Researcher: The binder covers a surface of loops, with adjoining helices and strands, on a GNAT family acetyltransferase from Alphaproteobacteria.

The target sequence is: MEICSAVENRDAISRAVLTALPQWFGLPEALEAYVGHAASAPMFTALIAGRVVGYVSLADHFGRNCELHSMGVLPDLHRQGIGRALVAAAAAWARRHGYRYLTVKTLADTHPDPHYAVTRRFYTRVGFEPFEVLENLWAPDLPCLLMLKTLPA

The starting minibinder, 90 residues long, is: GLSAAAYVGILERLLAELERALRRARRAADRGDDDPDARAAYYAARARVFAYLRYMRRVDRRVYRRLLKMRLRWHIKHLPHNSPPIPNLR

The predicted pose of the binder on its target:
């Protein structure tokens, strides 16, 4: 498995991975918004035998907070350290660029969903902590959990 | 009560108010101004949308799920940098 910085076809990469994950990305408009952002944002890909099997796309906040804006790993390849490797690459990149934080927005546990429960456990395992629940960002049944990982100076 | 179309129409009007308040706030920001009345109008309009959604969740869960998708589509269209994760909504 290899982690690479992607510079071309980032929208196509995002679309291919996210469409394989309908239980996390079930509304086409949301999927297209993530894809649209990914087209021009910093991205890391995971490759196995030259095939893209996962990605993470990053968003800047004030040069201090680097957000994991969208991320996915093909479903048959979960639990093989691919997500951890993508987060490690994002963290290393963010540190080199002067960022102090990584963040991610996910679904809070007051909306029971088994796929996002797996997602929250993953982020905890790679060093993110719950930071704040944003009750009024999205919708009454979709509270946003903002998670934060600090980066060494 | 009302038909699904009537409930949809109510949300459409509330979202139209929200959109007008958002446009006003954006115009002020584009001029480099702070407009606290526009900001207050936006939060008030959003509160009315959420109150209506909470009400509909109690009274008709099937129609509520349609209204929730309408709200989320509105959010994605107007505020795409903060797009939500979308689980399979029941």
């Amino acid at each position: 498995m290899e982690i690479c910085s992607a510079v071309e076809n980032r929208d196509a990469i995002s679309r291919a991975v996210l469409t394989a994950l309908p239980q996390w990305f079930g509304l086409p408009e949301a999927l297209e918004a993530y894809v649209g952002h990914a087209a021009s944002a910093p991205m890391f890909t995971a490759l196995i035998a030259g095939r893209v099997v996962g990605y993470v796309s990053l968003a800047d906040h004030f040069g201090r907070n680097c957000e994991l804006h969208s991320m996915g790993v093909l479903p048959d390849l979960h639990r093989q350290g691919i997500g951890r490797a993508l987060v490690a690459a994002a963290a290393a990149w963010a540190r080199r660029h002067g960022y102090r934080y990584l963040t991610v927005k996910t679904l809070a546990d007051t909306h029971p969903d088994p796929h996002y429960a797996v997602t929250r456990r993953f982020y905890t395992r790679v060093g993110f902590e719950p930071f704040e629940v944003l009750e009024n960002l999205w919708a009454p049944d979709l509270p946003c959990l903002l998670m934060l990982k600090t980066l060494p100076a | 009560g009302l038909s699904a179309a009537a409930y949809v129409g109510i949300l459409e009007r509330l979202l139209a108010e929200l959109e007008r308040a958002l446009r006003r706030a954006r115009r002020a920001a584009d001029r480099g101004d702070d407009d606290p009345d526009a900001r207050a109008a936006y939060y008030a309009a959003r509160a009315r949308v959420f109150a209506y959604l909470r009400y509909m969740r109690r009274v008709d869960r099937r129609v509520y799920r349609r209204l929730l998708k309408m709200r989320l589509r509105w959010h994605i269209k107007h505020l795409p940098h903060n797009s939500p994760p979308i689980p399979n909504l029941r």

How is each edit judged?

Modeller: Against the parent, the best design so far. Every structure and binding outcome here is a computed prediction rather than a measurement.

Researcher: The first round is R57K. In the binder's second helix, Arg57 forms a salt bridge with target Asp141. What happens?

Modeller: It scores level with the parent, which stays. Lys57 keeps the bridge and rests against Asp141, so either positive side chain seems to serve.

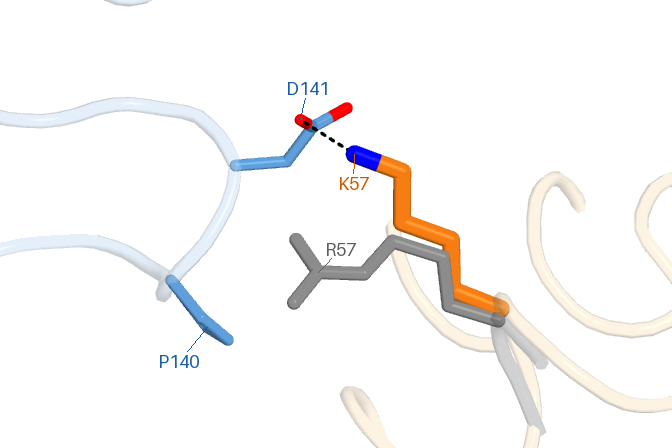
R57K beside target Pro140 and Asp141, with the old side chain gray, the new one orange and target residues blue. Here and below, any dashes link polar atoms that lie close in one sampled model; the description keeps to bonds found in a majority of the models.

Researcher: And P84N with P85W, in the binder's tail loop? Both prolines touch target Trp138; Pro84's backbone hydrogen-bonds to target Tyr34, and Pro85 meets target Tyr116.

Modeller: A large predicted loss. The binder can no longer be placed reliably. The loop may need proline's stiffness, or tryptophan may be too bulky.

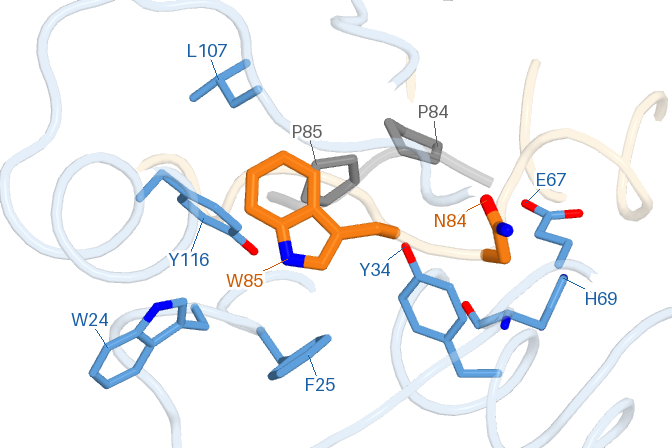
P84N and P85W laid onto the parent's pose, near target Trp24, Tyr34 and Tyr116.

Researcher: What about P85V alone, at that contact with target Tyr116 and Trp138?

Modeller: The rank is essentially unchanged, so proline stays. Valine keeps both contacts and adds target Thr106 and Leu107, suggesting that a compact nonpolar side chain fits.

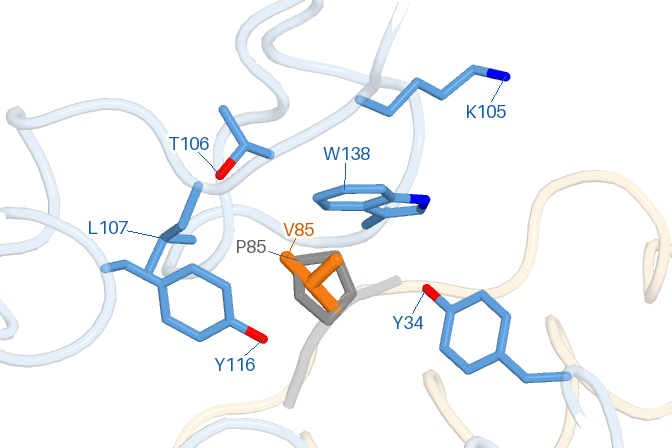
P85V among target Thr106, Leu107, Tyr116 and Trp138.

Researcher: Next come F50Y and R54Y in the second helix. Phe50 lies against target Asn136, Ala139 and Pro140, and Arg54 against Pro140.

Modeller: The modelled interface deteriorates. Tyr50 loses Ala139, and Tyr54 only grazes Pro140. Binder Arg46 also lets go of Asn136, and binder His75 loses its hydrogen bond to target Leu137. Either tyrosine might shift the helix along this target loop.

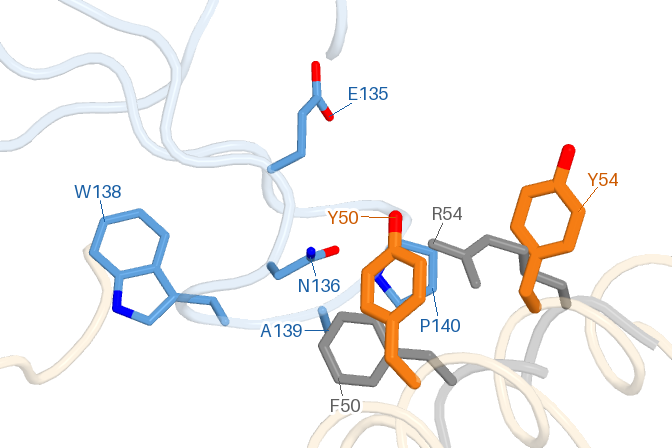
F50Y and R54Y beside target Asn136, Ala139 and Pro140.

Researcher: Now R46K, R71Q and N88P. Arg46 and the third helix's Arg71 hydrogen-bond to the target backbone at Asn136 and Trp138, respectively. In the tail, Asn88 skims target Gln23 and Asp113.

Modeller: This scores above the parent and replaces it. Lys46 and Gln71 preserve the hydrogen bonds, while Pro88 settles against target Gln23 and Gly26. Proline may steady the tail, but the credit belongs to the set.

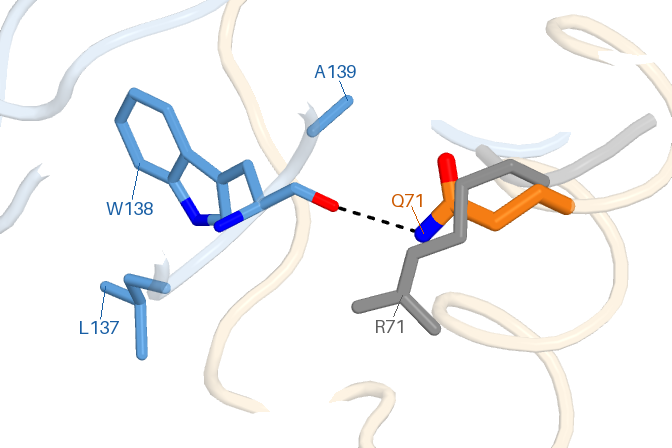
R71Q near target Leu137, Trp138 and Ala139.

Researcher: What of Q71W with P88N, changing the residues that now meet target Trp138, Gln23 and Gly26?

Modeller: About even, so the parent stands. Trp71 still bonds to Trp138's backbone, while Asn88 hardly reaches Gln23. A new backbone hydrogen bond between binder Ile86 and target Trp24 may compensate.

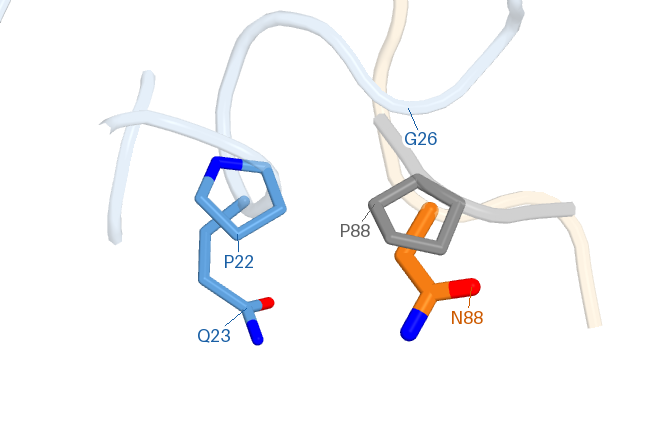
P88N beside target Pro22, Gln23 and Gly26.

Researcher: How do I76R and P84I fare? The third helix's Ile76 touches target Glu29 and Ala30, and Pro84 meets target Tyr34 and Trp138.

Modeller: They rank far lower, with no dependable binding arrangement. Both rounds replacing Pro84 have gone this way, hinting that its ring matters, though neither isolates it.

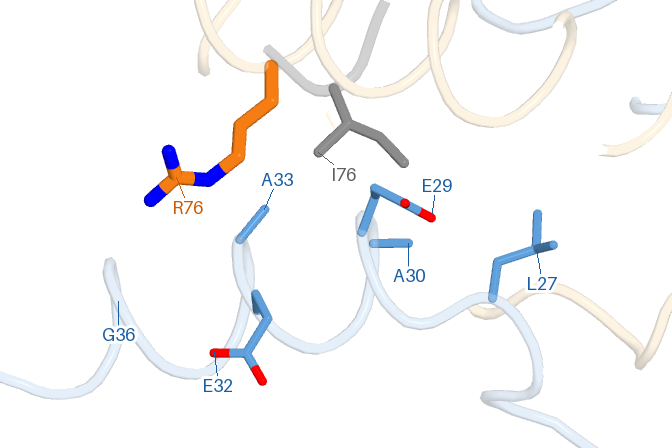
I76R near target Glu29, Ala30 and Ala33.

Researcher: P85V returns on the current parent, where Pro85 touches target Thr106, Tyr116 and Trp138. How does it compare?

Modeller: Another tie, and it is not kept. Valine again adds target Leu107, so an extra contact need not bring a predicted gain.

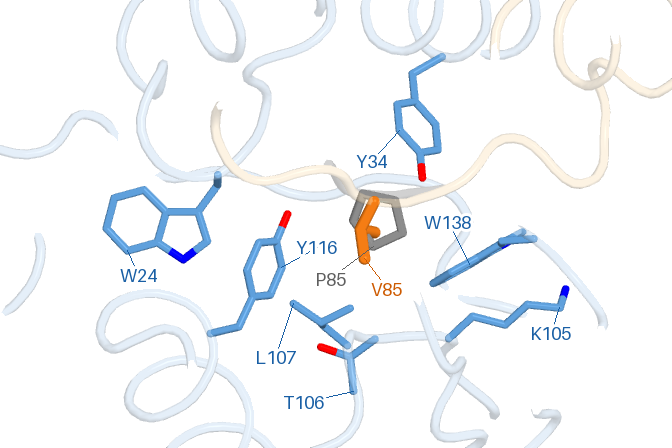
P85V surrounded by target Thr106, Leu107, Tyr116 and Trp138.

Researcher: And L68N with R73V, in the third helix? Leu68 brushes target Ala139, Pro140 and Asp141; Arg73 forms a salt bridge with target Glu29.

Modeller: The pair scores far below the parent, and its placement is uncertain. Valine cannot pair with Glu29, and both new residues suit helices less well; either effect could be responsible.

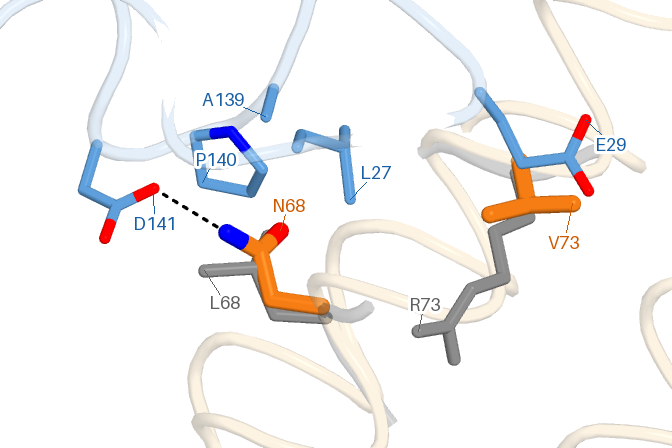
L68N and R73V with target Glu29, Ala139, Pro140 and Asp141.

Researcher: What does P87E do? This tail proline sits against target Leu107, Asp113 and Tyr116.

Modeller: Predicted binding holds steady, and the parent remains. Glu87 touches target Leu27 instead, while binder Ile86 picks up Tyr116. The tail apparently rearranges to absorb the edit.

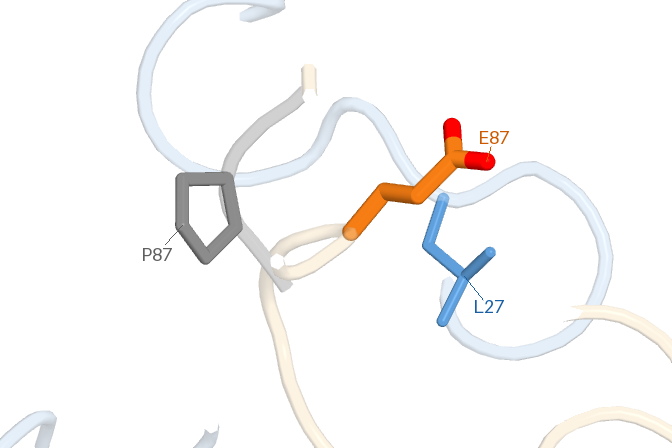
P87E near target Leu27, with the parent laid onto the new pose.

Researcher: Then R73F and N82E. Arg73 pairs with target Glu29, and the tail's Asn82 hydrogen-bonds to target Lys105 and, through its backbone, Trp138.

Modeller: The modelled interface deteriorates sharply, leaving no trustworthy pose. As with R73V, the salt bridge becomes impossible, which makes it a suspect, but each round carries a second edit.

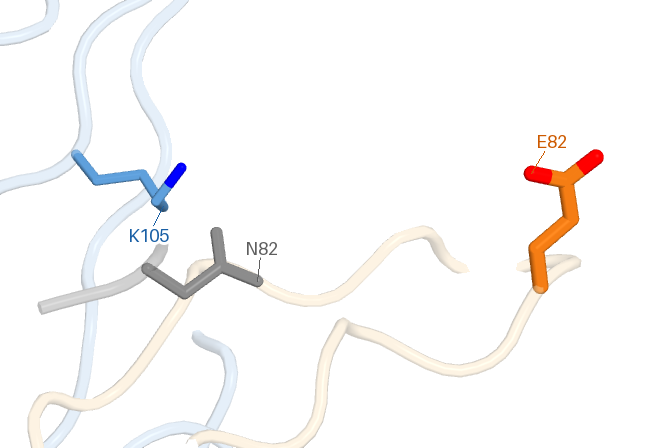
N82E laid onto the parent's pose beside target Lys105.

Researcher: What about H75Y with S83P? His75, in the third helix, touches target Trp138, and Ser83's backbone hydrogen-bonds to target Tyr34.

Modeller: A predicted gain, and both are carried forward. Tyr75 stays against Trp138. Pro83 keeps the hydrogen bond and nestles among target Ala30, Ala33, Tyr34 and His69. Its ring plausibly fills a largely nonpolar patch, although tyrosine may contribute too.

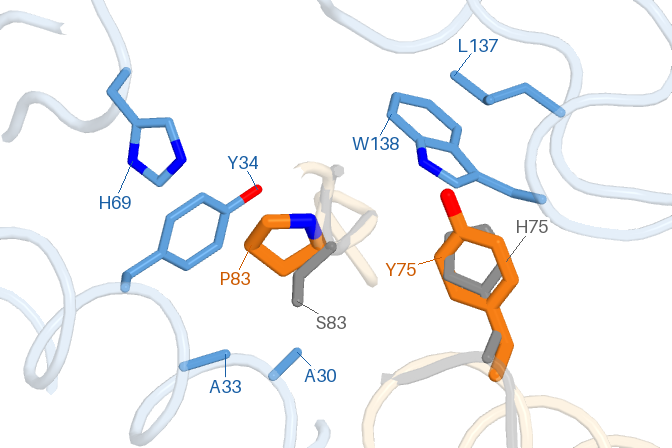
H75Y and S83P with target Ala30, Ala33, Tyr34, His69 and Trp138.

Researcher: Now R54F, P83M and P88T. Arg54 touches target Pro140, Pro83 occupies that patch, and Pro88 meets target Pro22 and Gln23.

Modeller: This is predicted to bind much more weakly. Phe54 retains Pro140, but Met83 loses His69, as does binder His81's backbone, and Thr88 makes no lasting contact. Removing two prolines may loosen the tail, though the edits cannot be separated.

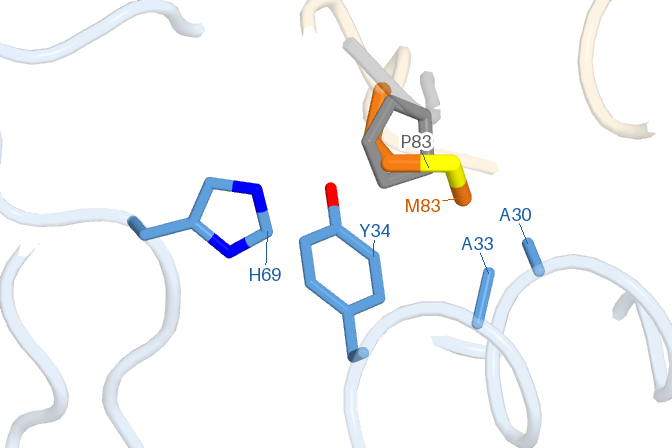
P83M beside target Ala30, Ala33, Tyr34 and His69.

Researcher: And P88E alone, at the contact with target Pro22 and Gln23?

Modeller: It ranks lower. Glu88 only brushes those residues and target Gly26. Since asparagine is tolerated alongside Q71W, glutamate's charge or length may matter as well as the missing ring.

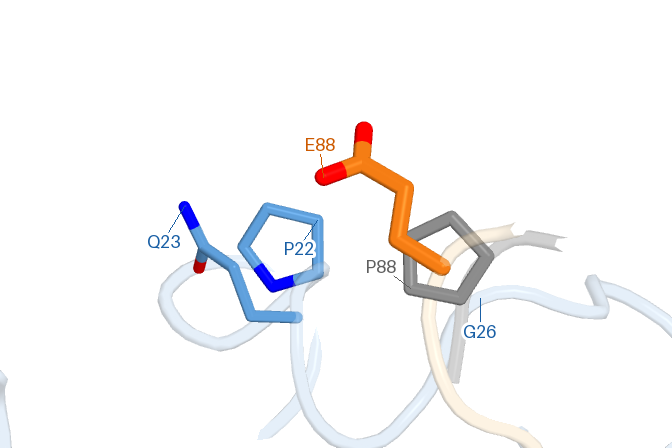
P88E near target Pro22, Gln23 and Gly26.

Researcher: L79F changes a loop residue with no consistent target contact. What follows?

Modeller: The design ranks higher and becomes the parent. Phe79 has no consistent contact either, so the contacts do not explain the result.

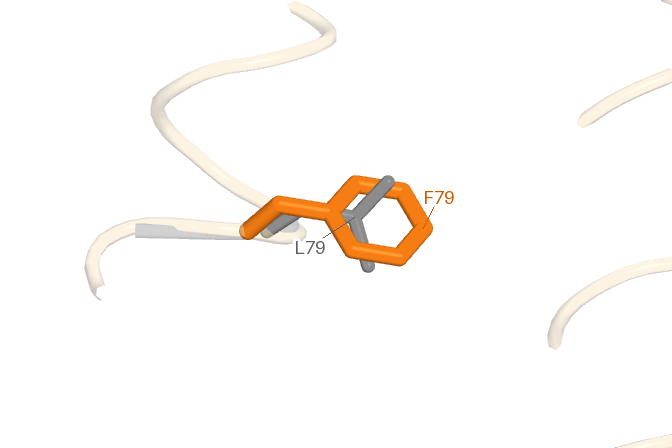
L79F, with no target residue close enough to draw.

Researcher: What about R57K with I86V? Arg57 pairs with target Asp141. Ile86 touches target Leu27 and Leu142 and bonds backbone to backbone with target Gly26.

Modeller: The design is predicted to bind more tightly, and both edits stay. The salt bridge and position 86's contacts persist, while binder Pro85 gains target Leu107. R57K alone is neutral in the starting design, so the smaller valine may help the tail settle, but it is never tried alone.

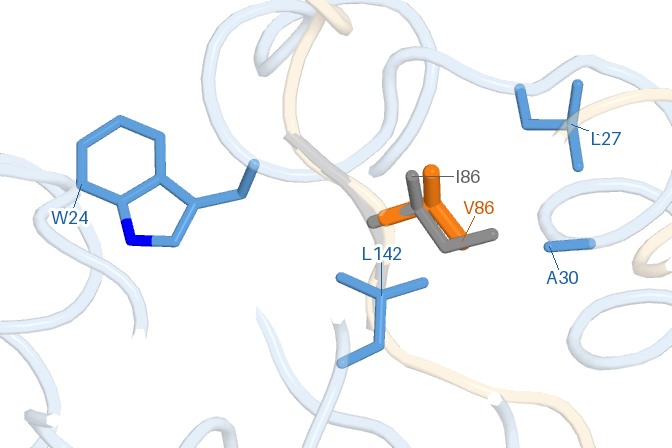
I86V among target Trp24, Leu27, Ala30 and Leu142.

Researcher: Which design is best overall?

Modeller: That one, carrying R46K, R57K, R71Q, H75Y, L79F, S83P, I86V and N88P. It scores far above the start, with a confidently predicted interface.

Its sequence is: GLSAAAYVGILERLLAELERALRRARRAADRGDDDPDARAAYYAAKARVFAYLRYMKRVDRRVYRRLLKMQLRWYIKHFPHNPPPVPPLR

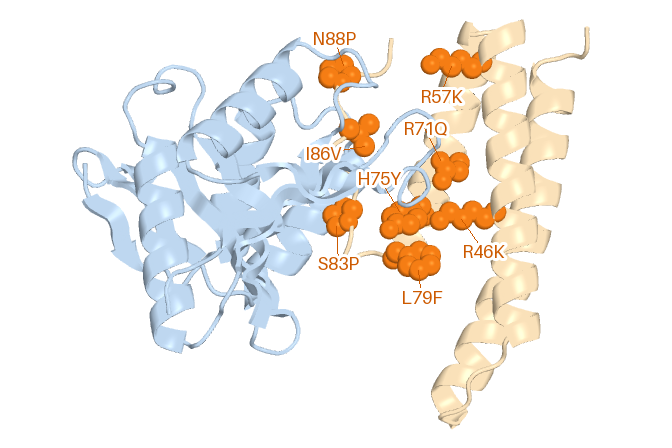
The final complex, with the target pale blue, the binder pale orange and side chains that differ from the start as orange spheres.

Researcher: So what does this target want from a binder?

Modeller: The predictions favor helices that hold the target loop from Asn136 to Leu142. On the binder, that means hydrogen-bond donors at 46 and 71, nonpolar contact from Phe50, Leu53, Leu72 and Tyr75, and Tyr64 plus a positive residue at 57 facing target Asp141. Binder Arg73 and Ile76 supply charge and packing at target Glu29.

In the binder's tail, they favor prolines at 83, 84 and 88, compact nonpolar residues at 85 and 86, and Asn82 facing target Lys105. Position 87 seems more forgiving, and Phe79 is favored for unclear reasons.

They disfavor glutamate at 88 and paired tyrosines at 50 and 54. Replacing Arg73, Pro83 or Pro84, or putting tryptophan at 85, also looks risky, though that evidence comes entirely from combined edits.